Redesigning a nanobody against AlgR

A lone histidine sits among the leucines, charged side chains and short loops of the binding site on AlgR, a bacterial response regulator of the LytT family. All structures and changes in binding described here come from computation, and none has been measured.

Target sequence: MDKVTQRQQIAAKTYRGVELIPTENIYYFLADQKYVSVRHKNGSVLIDETLKELEQEFGNRFIRIHRNALISLDYLDGLELVSAGQYQVRCREIDERLAVSRRHLPTLRNKIFHL

Starting nanobody: QVQLQESGGGLVMTGGSLRLSCAVSGRTSSIYLMAWFRQAPGKEREFVSGMNWGGVLTYSADSVKDRFTISRDKTKNTVYLQMNSLKPEDTAVYYCAALESPGGTIGPNADEYDYWGQGTQVTVSS

Here is the predicted structure of the unmutated complex.
Amino acid sequence: MDKVTQRQQIAAKTYRGVELIPTENIYYFLADQKYVSVRHKNGSVLIDETLKELEQEFGNRFIRIHRNALISLDYLDGLELVSAGQYQVRCREIDERLAVSRRHLPTLRNKIFHL
Amino acid sequence: QVQLQESGGGLVMTGGSLRLSCAVSGRTSSIYLMAWFRQAPGKEREFVSGMNWGGVLTYSADSVKDRFTISRDKTKNTVYLQMNSLKPEDTAVYYCAALESPGGTIGPNADEYDYWGQGTQVTVSS
Repeated sequence: MDKVTQRQQIAAKTYRGVELIPTENIYYFLADQKYVSVRHKNGSVLIDETLKELEQEFGNRFIRIHRNALISLDYLDGLELVSAGQYQVRCREIDERLAVSRRHLPTLRNKIFHL
Repeated sequence: QVQLQESGGGLVMTGGSLRLSCAVSGRTSSIYLMAWFRQAPGKEREFVSGMNWGGVLTYSADSVKDRFTISRDKTKNTVYLQMNSLKPEDTAVYYCAALESPGGTIGPNADEYDYWGQGTQVTVSS
């Protein structure tokens, strides 16, 4: 059950200060090297939080598709076959695609059919 | 410093395939995004395909997304562009580009990319 204790905004430190990102505007979280990138309606920002922490807090709204990626269920638009055994997700409103790991594909498929 | 070196260009017939390579050297741990651009004579440099260094995120221009695939060999620090079903309009100099700024998005704006290779010519004949 979704709780009122989930953040409604994520604070991201920038060189100019702090940017507040409404969580409803987030398409995906992507771990790349030592940071987590938050892709949202107005671009991308970096945060110091881990995908594990984010998954624990937002697991009813975001799903793990790769060891390095969580995608919003609200913006999940489709699952596409790229080549034999290689799948990617399509996300509403943006043009990039995110790879789905073989380990996470079965859980993602099951979730899609029970949305 | 990051250095990029493209290879694999050449002359190919319509319908053919080529695989371009971009050898990445120097401070590769600083790379956030990689992209391929191309430029035909008299035209602006245009985005072809891009990926994040980790390989999860990809984006390709509509004109090539069913035919071109960007990929990366993590063991060799090499980025590839597999080009299938080539057409004469794919004739261009192809450039590899890298972005070091974390938090960026893969996109068509060449001015956002920090490092560029020298380019490799692809010519598609009828």

Numbering runs sequentially along each chain. Each mutant is compared with the parent, the best design so far. Replacements always belong to the nanobody, and the residues they touch belong to the target.

Problem. S101 in CDR3 has no steady contact with the target. What does S101R do?

Solution. Predicted affinity increases, and this mutant becomes the parent. The arginine finds no steady partner either, so contacts do not explain the gain.

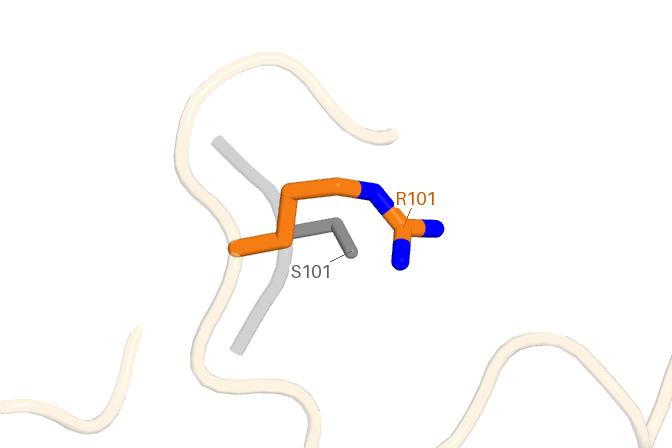
S101R, with no target residue near enough to draw; close-ups show old side chains in gray, new ones in orange and target residues in blue. The close-ups each come from a single predicted structure, whose polar contacts are dashed; the text follows the consensus of the predictions, so the two can differ.

Problem. N52 in CDR2 grazes target L30, while in CDR3, P102 rests on L46 and G103 brushes S37, S44 and L46. How does N52V/P102L/G103H fare?

Solution. It is predicted to be severely damaging. No reliable binding arrangement emerges. Larger CDR3 side chains may crowd the target strands, but no single replacement can be blamed.

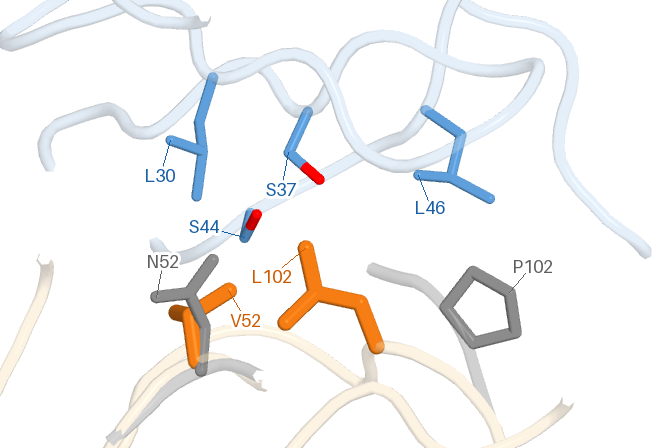
P102L and N52V laid onto the parent's pose, with target L30, S37, S44 and L46.

Problem. Y32 in CDR1 lies against target D32 and hydrogen-bonds to S37, and Y59 in CDR2 lies against D95 and E96. What follows from Y32G/Y59W?

Solution. The modelled interface deteriorates. Glycine makes no steady contact, tryptophan keeps only E96, and nanobody S29 loses its backbone hydrogen bond to Q33. Either lost tyrosine could account for the decline.

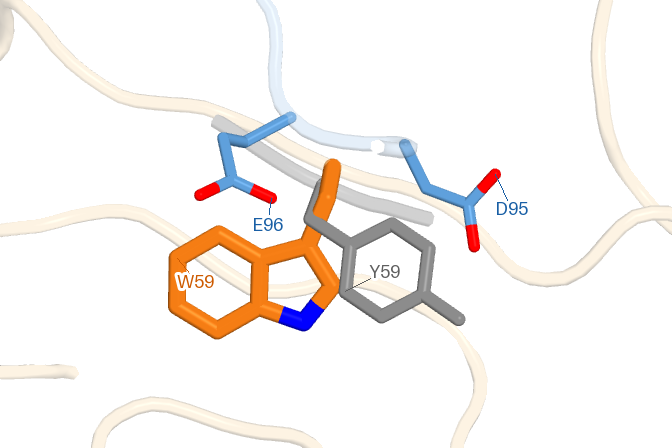
Y59W beside target D95 and E96.

Problem. G54 in CDR2 and P108 in CDR3 have no steady partners, while T105 in CDR3 rests on target R39. What is the effect of G54N/T105Q/P108T?

Solution. It is predicted to boost binding, and all three replacements are carried forward. N54 hydrogen-bonds to the backbone of A31, Q105 only skims S44, and T108 stays free. The new bond is a plausible cause, though it is not tested alone.

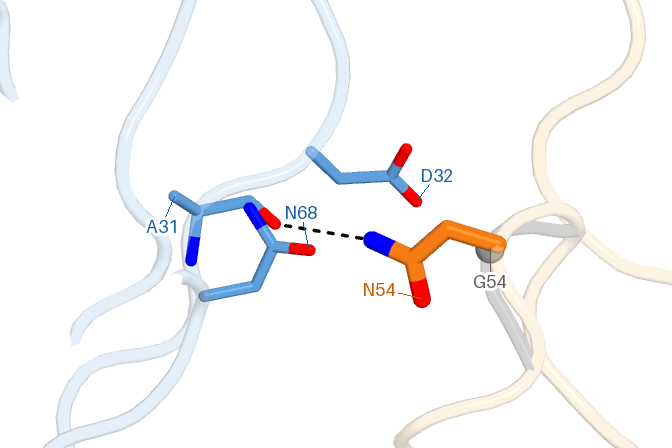
G54N with target A31, D32 and N68.

Problem. Nanobody Y32 leans on target D32, and N52 hydrogen-bonds to it. V56 in CDR2 nestles among L30, H66 and L98 and pairs its backbone with A99. What about Y32D/N52Y/V56I?

Solution. This mutant scores far below the parent, and the model cannot place it with confidence. An aspartate facing D32 may be repelled, and the two enlarged side chains may fit poorly.

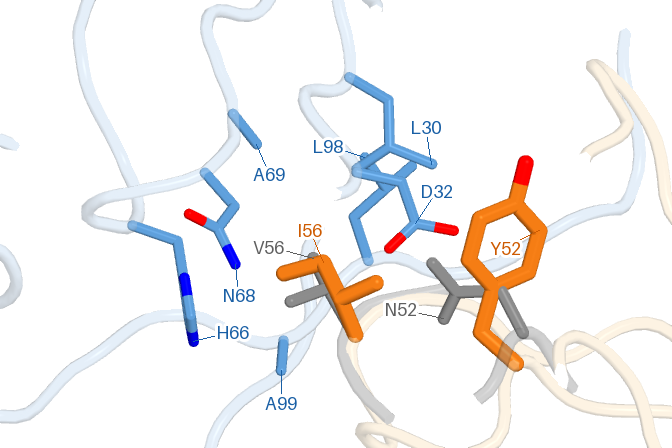
V56I and N52Y with target L30, D32, H66, N68, A69, L98 and A99.

Problem. Y32 contacts target D32, and I106 in CDR3 contacts E96. How does Y32R/I106G compare?

Solution. Predicted affinity decreases. The arginine forms a salt bridge with D32, but N52 loses its bond to that residue and G106 lets go of E96. An exposed charge pair apparently does not cover these losses.

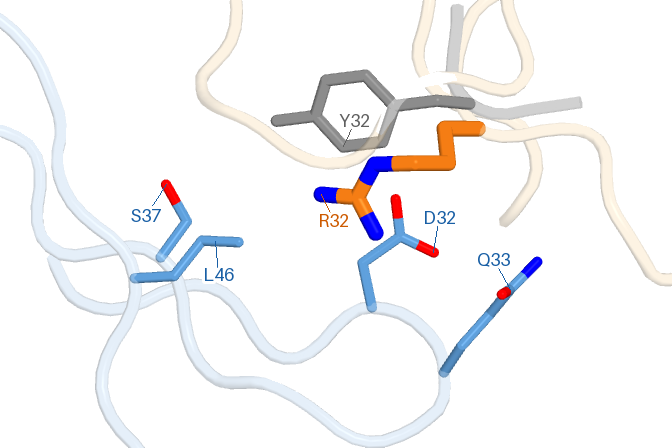
Y32R with target D32, Q33, S37 and L46.

Problem. G104 in CDR3 makes a backbone hydrogen bond to target S44. What happens with G104A?

Solution. It is predicted to be tolerated, scoring about level with the parent, which is retained. Alanine lightly touches Y28, S37 and S44. The S44 bond and the bond from N52 to D32 disappear, perhaps offset by added packing from nanobody L57, Y59 and Q105.

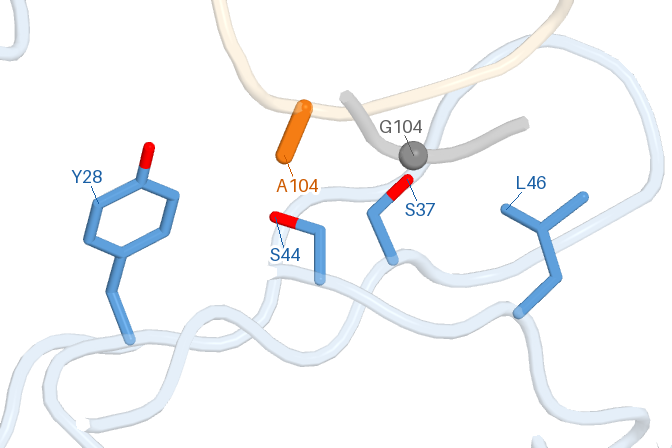
G104A with target Y28, S37, S44 and L46.

Problem. S29 in CDR1 and G104 bond through backbone to target Q33 and S44 respectively, and Y59 rests on E96. What does S29Y/Y59I/G104T do?

Solution. It is predicted to diminish binding. Isoleucine reaches both D95 and E96, but Y29 only grazes Q33 and T104 has no steady contact. The lost hydrogen bonds may contribute, although G104A gives up the S44 bond without net cost.

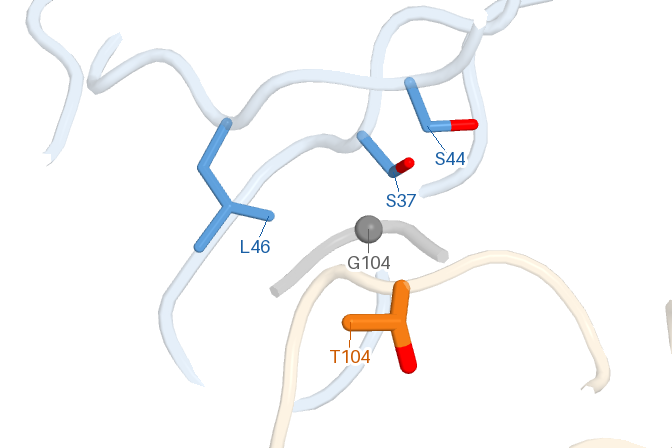
G104T with target S37, S44 and L46.

Problem. S29 bonds to target Q33, and V56 fills the space between L30, H66 and L98. How does S29T/V56M fare?

Solution. The modelled interface deteriorates sharply. Threonine merely brushes Q33, while methionine keeps the backbone pairing but packs against A99 instead of L98. A long side chain may suit this hollow poorly, though S29T could share the cost.

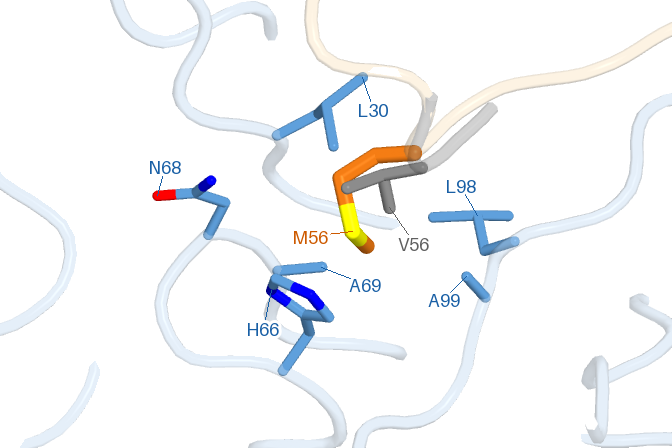
V56M with target L30, H66, N68, A69, L98 and A99.

Problem. Neither G107 nor D111, both in CDR3, steadily touches the target. What comes of G107K/D111N?

Solution. The pair is predicted to be advantageous and joins the parent. Neither new residue makes steady contact, but nanobody T58 gains a hydrogen bond to Q88, and Y59 and Q105 gain packing on D95 and R39. The effect is probably indirect, through loop shape or added positive charge.

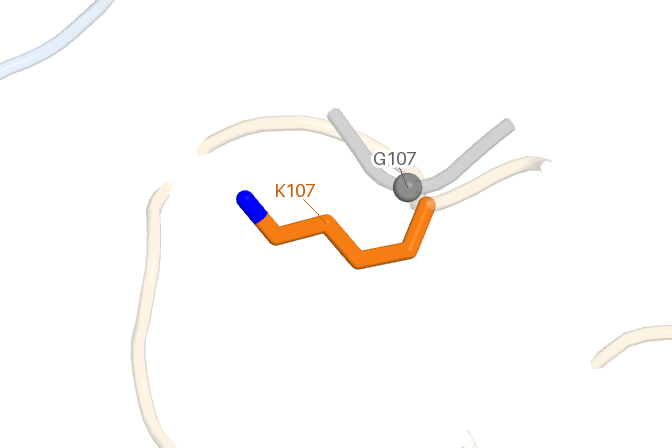
G107K, with no target residue near enough to draw.

Problem. V56 sits against target L30, H66 and L98, and Y59 against D95 and E96. What is the result of V56I/Y59W?

Solution. Predicted affinity decreases steeply. Isoleucine keeps valine's contacts and adds N68, while tryptophan drops D95. Nanobody I31, N52 and N54 lose their hydrogen bonds to Q33, D32 and A31, suggesting that extra bulk nudges the loops out of position.

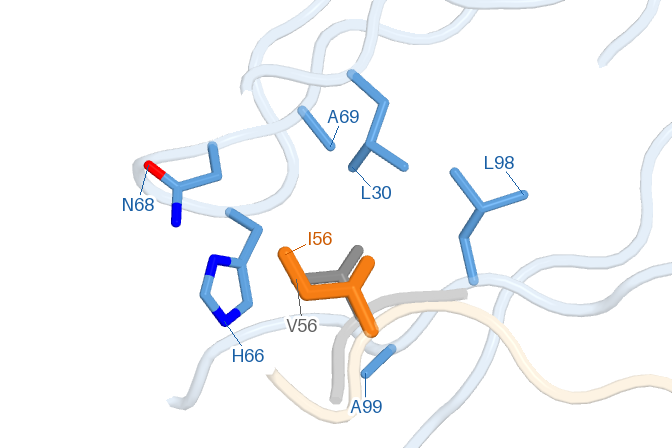
V56I with target L30, H66, N68, A69, L98 and A99.

Problem. In CDR2, L57 contacts target L30, E96 and L98, and T58 bonds to Q88 and pairs its backbone with R97. G104 skims Y28, S37 and S44. What does L57F/T58Y/G104Y do?

Solution. It scores far below the parent, with no dependable model of the complex. Three aromatic rings may be too much for this closely fitted surface, but their effects cannot be separated.

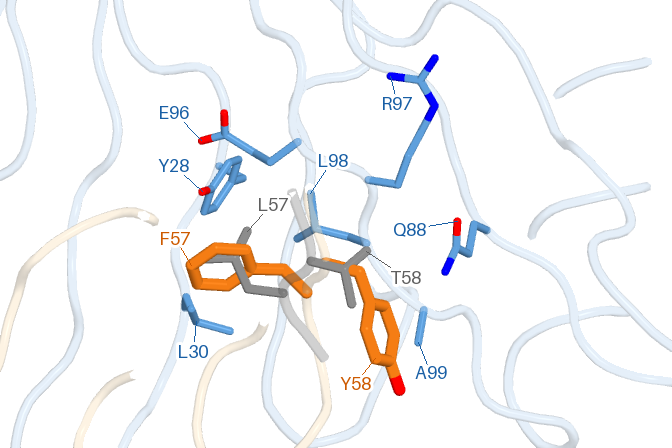
L57F and T58Y with target Y28, L30, Q88, E96, R97, L98 and A99.

Problem. N52 bonds to target D32 and N54 to the A31 backbone. Q105 lies along R39, G43 and S44, bonding to the S44 backbone. How does N52T/N54G/Q105Y compare?

Solution. It is predicted to diminish binding greatly. T52 only grazes L30, G54 has no steady partner, and Y105 keeps the packing without the bond. Nanobody G103 picks up a bond to S44, but T58 loses Q88. The side-chain amides probably matter collectively as hydrogen-bond donors.

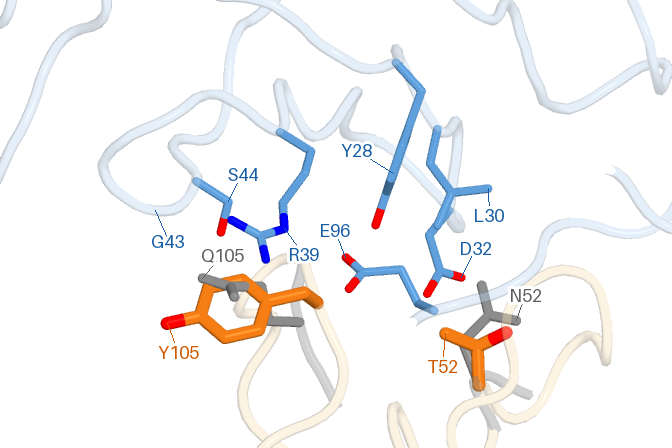
Q105Y and N52T with target Y28, L30, D32, R39, G43, S44 and E96.

Problem. V56 packs among target L30, H66 and L98 while pairing with A99. What does V56Y do alone?

Solution. It is predicted to be severely damaging. The backbone pairing survives, but tyrosine packs only against H66, and nanobody N54 and T58 lose their bonds to A31 and Q88. This isolates position 56 and suggests, in line with the isoleucine and methionine mutants, that the hollow takes little more than valine.

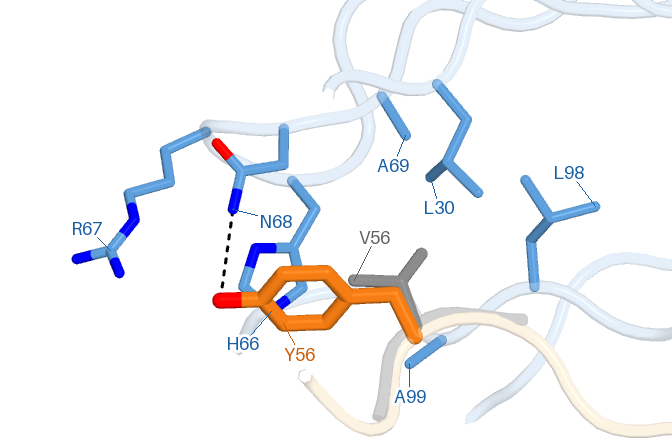
V56Y with target L30, H66, R67, N68, A69, L98 and A99.

Problem. N52 hydrogen-bonds to target D32, and T58 to Q88 and the R97 backbone. What follows from N52K/T58H?

Solution. Predicted affinity decreases. Lysine lies on L30 and forms a salt bridge with D32, while histidine keeps the R97 pairing but loses Q88. Short polar side chains seem to fit better here, whatever the appeal of opposite charges.

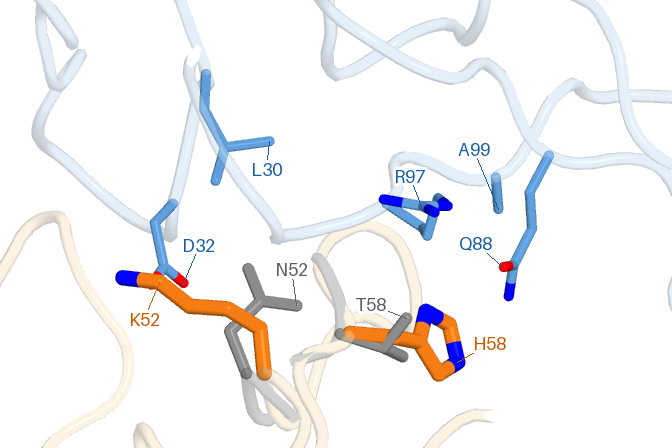
T58H and N52K with target L30, D32, Q88, R97 and A99.

Problem. G104 brushes target Y28, S37 and S44, and Q105 lies along R39, G43 and S44 with a bond to the S44 backbone. How does G104T/Q105T fare?

Solution. The modelled interface deteriorates. T104 packs against S44, V45 and L46, but T105 only skims R39 and S44, and nanobody Y32 and P102 lose their packing on D32 and Y35. Threonine may be too bulky at 104, too short at 105, or both.

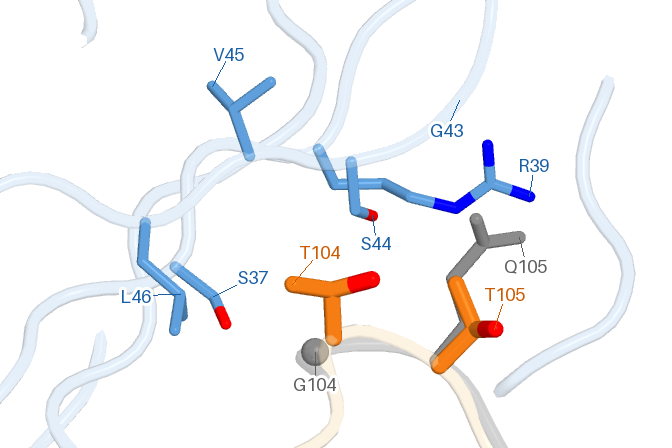
G104T and Q105T with target S37, R39, G43, S44, V45 and L46.

The best design carries G54N/S101R/T105Q/G107K/P108T/D111N. It scores far above the starting nanobody, and its interface is predicted with confidence.

Final nanobody: QVQLQESGGGLVMTGGSLRLSCAVSGRTSSIYLMAWFRQAPGKEREFVSGMNWNGVLTYSADSVKDRFTISRDKTKNTVYLQMNSLKPEDTAVYYCAALERPGGQIKTNANEYDYWGQGTQVTVSS

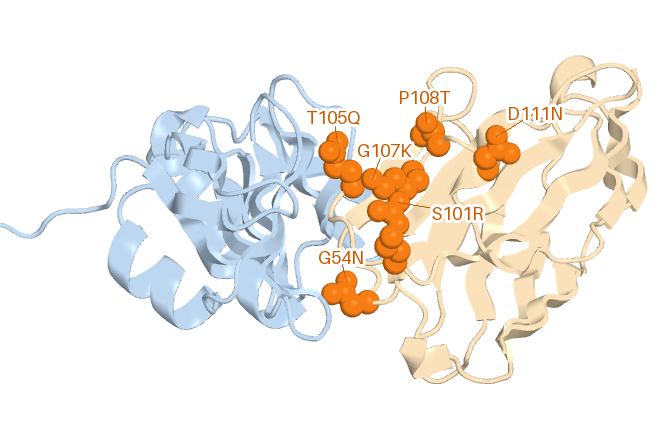
The final complex, with the target in pale blue, the nanobody in pale orange and the changed side chains as orange spheres.

The predictions favor an interface built on CDR2, with nanobody positions 56 and 58 pairing backbone to backbone with target A99 and R97. They favor a compact valine at 56 against L30, H66 and L98, leucine beside it at 57, and tyrosines at 32 and 59 against the acidic D32, D95 and E96. Neutral polar side chains suit the other hydrogen bonds: N52 to D32, N54 to A31, T58 to Q88 and Q105 to S44. Apart from V56, these preferences rest on combined replacements.

In CDR3, the predictions favor keeping P102 on target Y35 and L46, glycine or alanine at 104, and arginine at 101 away from direct contact, with the K107/N111 pair also helping. They argue against enlarging position 56, crowding 57, 58 or 104 with rings, and counting on a salt bridge to target D32 to pay for contacts lost nearby.